# Shaping a minibinder against thioredoxin domain-containing protein 17

The surface we are looking at today lies toward the C-terminal end of thioredoxin domain-containing protein 17, where loops, a short strand and helices mix hydrophobic and charged side chains. A 65-residue helical minibinder was modelled across it.

Here is the target: MAHYEEVNVRGYDEFCQAVSERKGKDIFAYFSGDKDASGKSWCPDCVTAEPIVRGQMSHLPEGSVFIYCQVGERAYWKDSTNAFKKTLKLSGVPTLLRYGTPQKLVEEECFKADLVRMMFTED

And here is the starting binder: MSRRERLFRRLLREYLREFIRWERKKLRALGLEDSPDGRRMRREIYREYIRDARDLADIELAEMQ

Computed backbone of the complex, before any changes:
Amino acid sequence: MAHYEEVNVRGYDEFCQAVSERKGKDIFAYFSGDKDASGKSWCPDCVTAEPIVRGQMSHLPEGSVFIYCQVGERAYWKDSTNAFKKTLKLSGVPTLLRYGTPQKLVEEECFKADLVRMMFTED
Amino acid sequence: MSRRERLFRRLLREYLREFIRWERKKLRALGLEDSPDGRRMRREIYREYIRDARDLADIELAEMQ
């Protein structure tokens, strides 16, 4: 059974702080539109992807970090100049990536459990 | 060539190599590796990826202190 740290952050500054505190760790980050009071994201694709991504988290490497990042409200995300789009070059939500590498799954790619497992298990 | 330029080129080559390896793995897992659609997808992602690699190299340089 994999032992990993899960970190929940909201917004670009919290994401950056979480990364900076875990230098040298194997960091996987999942970006989702913010959840409302009922726990449901404004992003339908994020709602679809999350159980699929979570279903593969037993495959995370030992000692790795999983950062769950809410990117902000829909209006913020639609602003093409937001920090996630400018600095991390995120093109859409959901996105699952291995931080510091070119390895990403974007939008509907996150629906494919085999690809999520591949992200967690292969270098 | 400056130290910054040498680092940028090294990081770009490393990211491109890793990018190509990753994207081929995705196409293989989806059964698209050798299709015309797969080749087109690789070309489009390749252009986007050069852009990302440059930005990541800039972040790496900013963190070297």

Every structure was computed, and every effect rests on a prediction model's assessment of the interface, with nothing measured. Each step made one or more swaps in the incumbent, the best design up to then.

## Isoleucine at 18, alanine at 19, threonine at 56

We began with isoleucine in place of Glu18, alanine in place of Phe19 and threonine in place of Leu56. Predicted binding was improved, and all three were kept. On the binder's first helix, Ile18 traded a hydrogen bond to target Gln103 for nonpolar contact, and both it and Ala19 still touched target Pro102. On the second, Thr56 made no lasting contact, while Tyr49 gained a hydrogen bond to Pro102's backbone. No single swap could claim the credit.

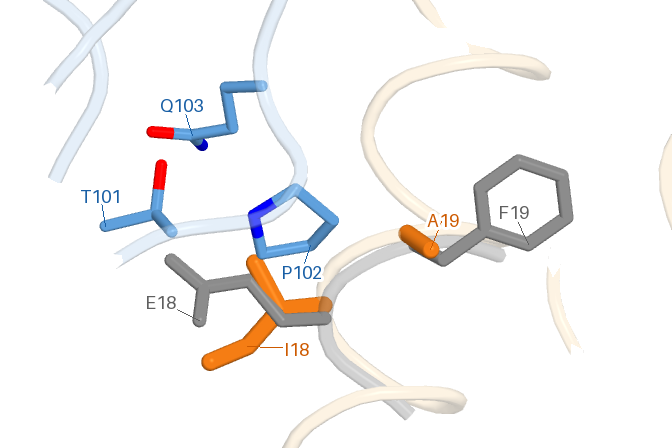
Ile18 and Ala19 near target Thr101, Pro102 and Gln103, with old side chains gray, new ones orange and target residues blue. In every panel, a dashed line is a polar contact in that particular model; the text goes by what most predictions agree on, which may be fewer bonds.

## Phenylalanine at 15, glutamate at 21, lysine at 60

Phenylalanine in place of Tyr15, glutamate in place of Arg21 and lysine in place of Glu60 were together predicted to be neutral, so the incumbent stayed. Phe15 added contact with target Thr101 and Lys60 reached target Gly100, but position 21 lost its salt bridge to target Glu122. Gains and losses may have cancelled.

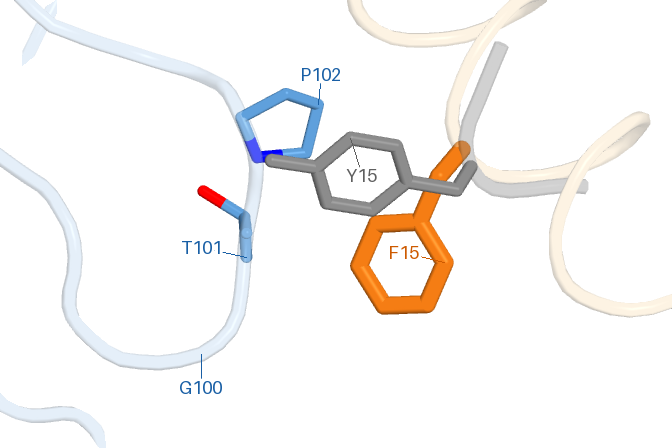
Phenylalanine in place of Tyr15, beside target Gly100, Thr101 and Pro102.

## Leucine at 15, phenylalanine at 22, arginine at 25

With leucine in place of Tyr15, phenylalanine in place of Trp22 and arginine in place of Lys25, predicted binding was reduced, and we moved on without them. Leu15 only grazed target Pro102. Phe22, lacking the indole nitrogen, lost a hydrogen bond to the backbone of target Lys104, while Arg25 preserved lysine's contacts. Either loss might have mattered.

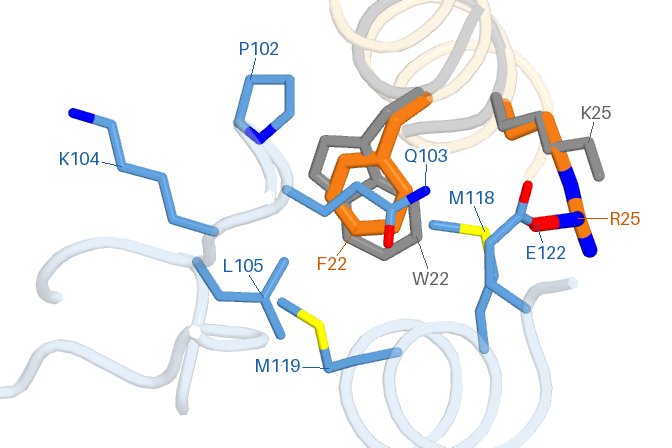
Phe22 and Arg25 along target Pro102 to Leu105, Met118, Met119 and Glu122.

## Valine at 18

Valine in place of Ile18 left predicted binding unchanged and was not adopted. The smaller branched side chain still rested against target Pro102 and Gln103, so isoleucine's extra carbon seemed dispensable.

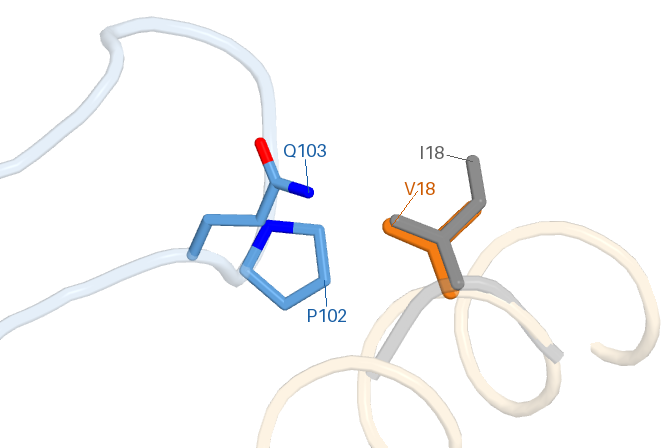
Valine in place of Ile18, beside target Pro102 and Gln103.

## Leucine at 19

Leucine in place of Ala19 was predicted to be neutral, and alanine stayed. Both touched target Pro102, although with leucine the binder's Tyr49 lost its hold on that proline. Extra bulk bought nothing overall.

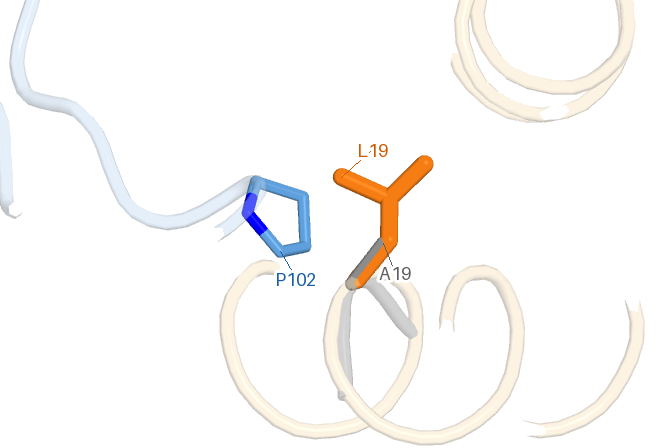
Leucine in place of Ala19, next to target Pro102.

## Arginine at 25

Now came arginine in place of Lys25 on its own. Predicted binding was unchanged, and lysine remained. Either long, positive side chain could lie along target Met118 and pair with Glu122.

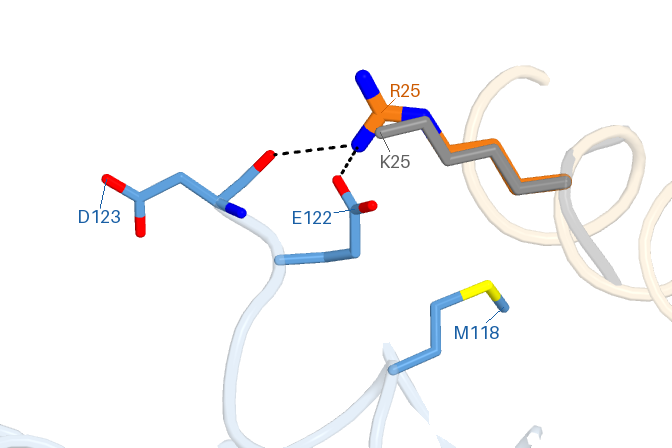
Arginine in place of Lys25, with target Met118, Glu122 and Asp123.

## Threonine at 60

For threonine in place of Glu60, the prediction was neutral, so the incumbent stood. Neither residue engaged the target consistently, and a new salt bridge from binder Arg21 to target Asp123 brought no evident benefit.

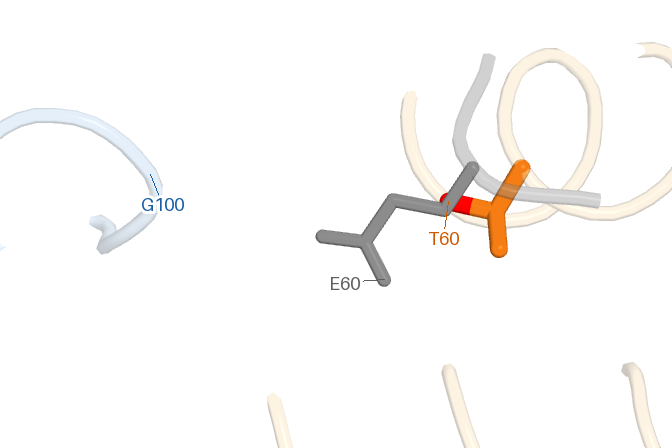
Threonine in place of Glu60, shown with target Gly100.

## Valine at 29, alanine at 49, glutamate at 58

This step put valine in place of Ala29, alanine in place of Tyr49 and glutamate in place of Asp58. Predicted binding was greatly improved, giving us a new incumbent. Where alanine had just brushed target Leu115, Val29 nestled against Asp114, Leu115 and Met118. Ala49 gave up tyrosine's contacts with target Pro102, Glu58 skimmed target Lys89, and binder Asp52 formed a salt bridge with target Lys104. Fuller hydrophobic packing at 29 was a plausible cause, but the swaps were never separated.

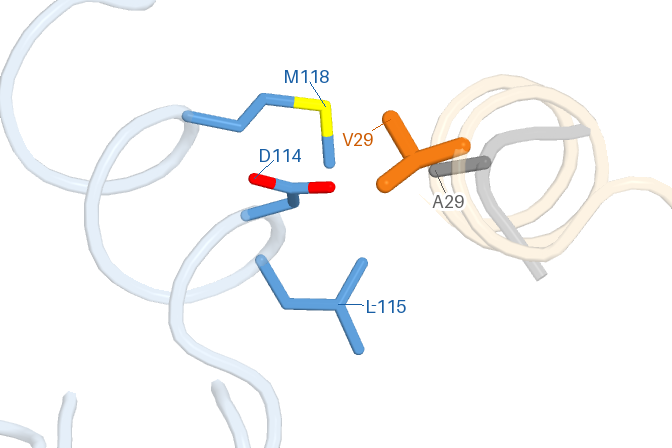
Valine in place of Ala29, against target Asp114, Leu115 and Met118.

## Aspartate at 18, phenylalanine at 22, alanine at 43

Aspartate in place of Ile18, phenylalanine in place of Trp22 and alanine in place of Arg43 were predicted to be deleterious and were dropped. Asp18 hydrogen-bonded to target Gln103 but lost the nonpolar contact with it, and Phe22 again lacked the backbone hydrogen bond. Position 43 stayed clear of the target. A charge beside target Pro102 may have been unwelcome.

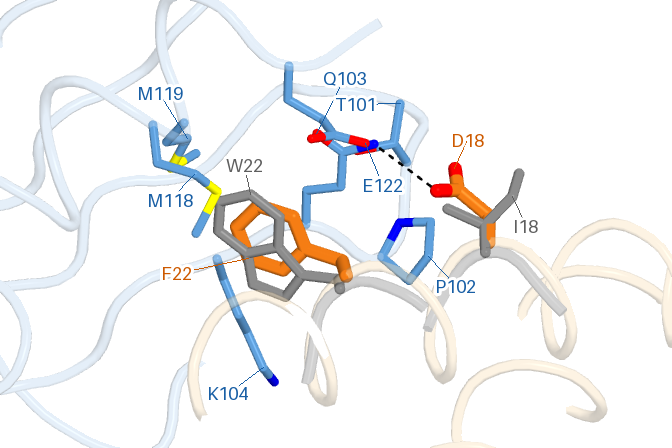
Asp18 and Phe22 with target Thr101 to Lys104, Met118, Met119 and Glu122.

## Glutamine at 26, proline at 30, arginine at 52

Next were glutamine in place of Lys26, proline in place of Leu30 and arginine in place of Asp52. Predicted binding was sharply reduced, and none was kept. Lys26 had lain across target Leu105, Leu115 and Met118 and paired with Glu109; glutamine retained only Leu115. Proline, a poor fit for helices, lost leucine's contacts with target Lys112 and Leu115. Arg52 found Glu109, but no longer offered Lys104 an opposite charge.

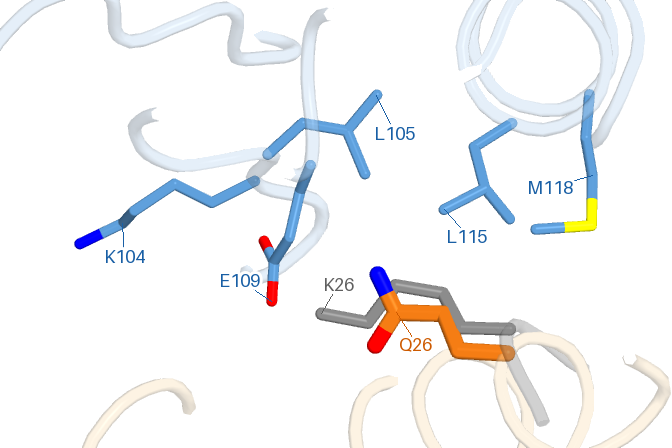
Glutamine in place of Lys26, among target Lys104, Leu105, Glu109, Leu115 and Met118.

## Serine at 26

Serine in place of Lys26, alone, was predicted to be strongly deleterious, so lysine stayed. Serine scarcely reached target Leu115 and Met118, the Glu109 salt bridge vanished, and binder Asp52 parted from target Lys104. Lysine apparently did two jobs, covering hydrophobic surface with its stem and meeting an acid with its tip.

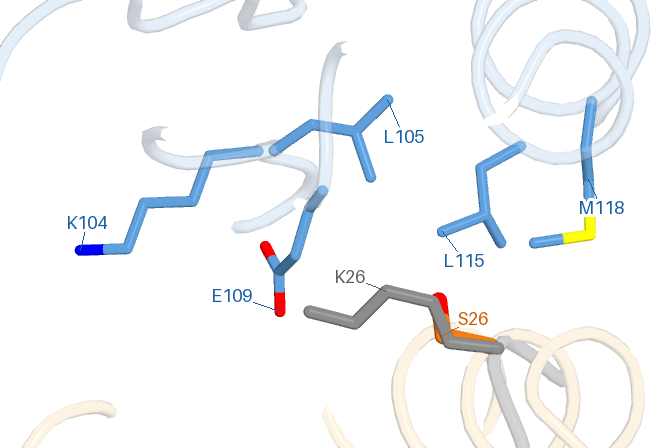
Serine in place of Lys26, with target Lys104, Leu105, Glu109, Leu115 and Met118.

## Alanine at 30, asparagine at 53, lysine at 59

With alanine in place of Leu30, asparagine in place of Ala53 and lysine in place of Ile59, predicted binding was greatly reduced, and the incumbent held. Ala30 fell short of target Lys112 and Leu115, while Lys59 left target Leu88 and only brushed Thr87. Position 53 remained marginal to target Pro102. Losing hydrophobic contact on both helices was a likely explanation.

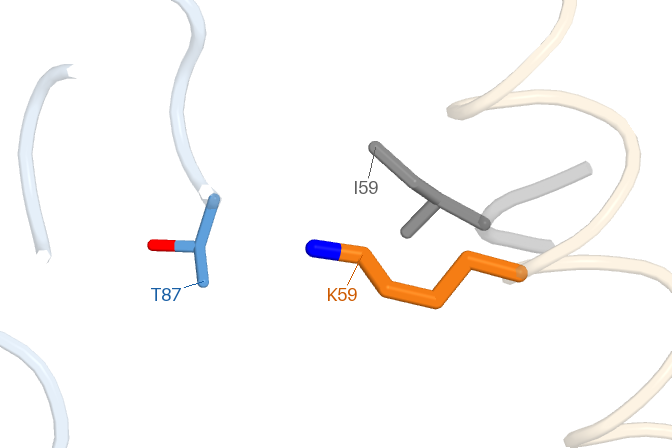
Lysine in place of Ile59 near target Thr87, with the old binder laid onto the new pose.

## Asparagine at 63

Asparagine in place of Glu63 left predicted binding unchanged and was not retained. Both hydrogen-bonded to target Tyr99, suggesting that this contact needed no charge.

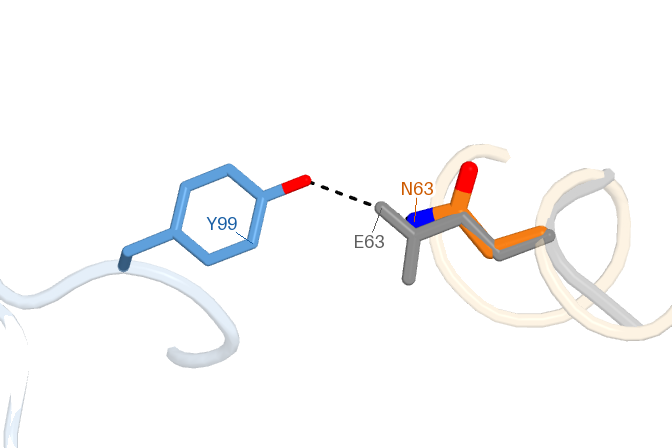
Asparagine in place of Glu63, beside target Tyr99.

## Arginine at 25, asparagine at 52, leucine at 57

Combining arginine in place of Lys25, asparagine in place of Asp52 and leucine in place of Ala57 reduced predicted binding, so the set was discarded. Arg25 still paired with target Glu122, and position 57 stayed off the interface. Uncharged Asn52, however, lost the salt bridge to target Lys104. Since Arg25 alone had been neutral earlier, suspicion fell mainly on position 52.

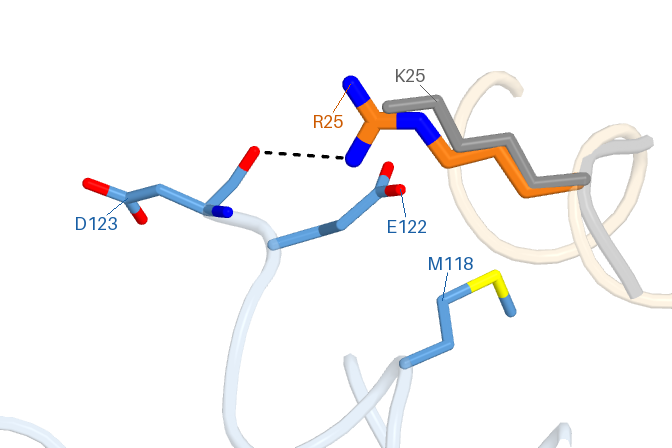
Arginine in place of Lys25, near target Met118, Glu122 and Asp123.

## Tyrosine at 21

Tyrosine in place of Arg21 was predicted to be neutral, and arginine remained. A hydrogen bond and ring contact with target Glu122 replaced the salt bridge, apparently an even trade.

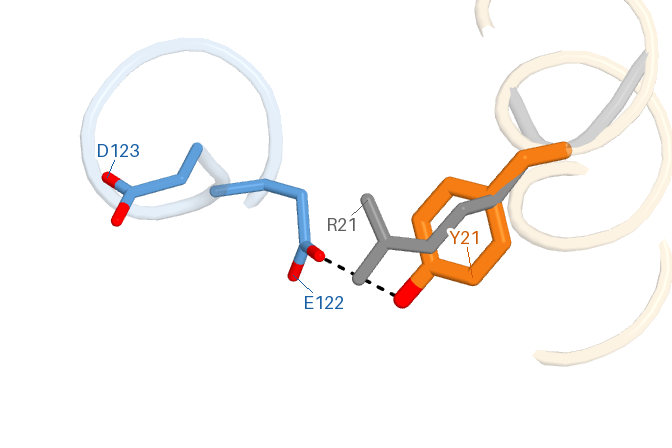
Tyrosine in place of Arg21, with target Glu122 and Asp123.

## Arginine at 48

Arginine in place of Glu48 was predicted to be beneficial and joined the incumbent. On the second helix, the glutamate had sat close to target Glu109, acid facing acid. Arginine formed a salt bridge there, presumably turning repulsion into attraction.

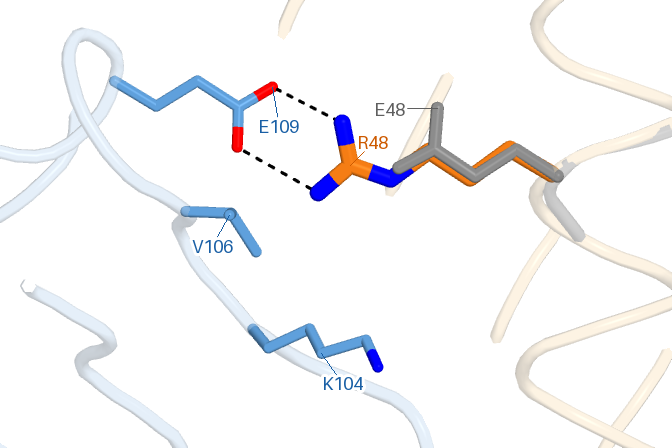
Arginine in place of Glu48, near target Lys104, Val106 and Glu109.

## Phenylalanine at 22

With phenylalanine in place of Trp22 by itself, predicted binding was unchanged, and tryptophan stayed. The smaller ring still covered target Leu105, Met118 and Met119. Its hydrogen bond to the Lys104 backbone was gone, but binder Arg48 supplied one. This hinted that Leu15 and Asp18 had caused the earlier setbacks involving Phe22, although those designs lacked Arg48.

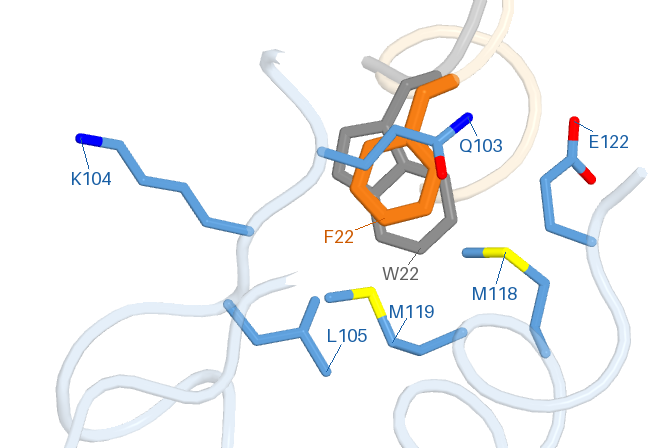
Phenylalanine in place of Trp22, among target Gln103 to Leu105, Met118, Met119 and Glu122.

## What this target wants

The best design carried Ile18, Ala19, Val29, Arg48, Ala49, Thr56 and Glu58. Its modelled interface was confident, and its predicted binding was greatly improved over the start.

Here is its sequence: MSRRERLFRRLLREYLRIAIRWERKKLRVLGLEDSPDGRRMRREIYRRAIRDARDTAEIELAEMQ

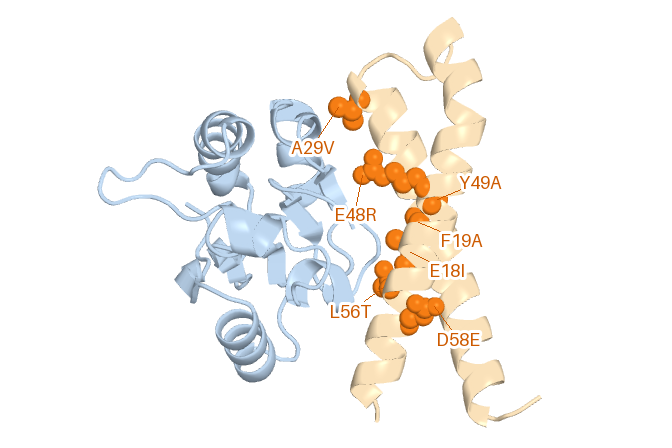
The final complex, with the target pale blue, the binder pale orange and the changed side chains as orange spheres.

So what should you take away? The predictions favored covering the target's Leu105, Leu115, Met118 and Met119 with an aromatic ring at binder position 22, lysine at 26 and hydrophobic side chains at 29 and 30. They also favored matched charges: arginine at 48 for target Glu109, lysine or arginine at 25 for Glu122, and probably aspartate at 52 for Lys104.

With less certainty, they favored an aromatic residue at 15 and a branched hydrophobic one at 18 beside target Pro102, and isoleucine at 59 against Leu88. Binder positions 19, 21, 60 and 63 tolerated the alternatives tried.

The clearest things to avoid were a short side chain at 26 and an acid at 48. Designs that gave up Leu30 or Asp52 also fared worse in the predictions, though always in company with other swaps.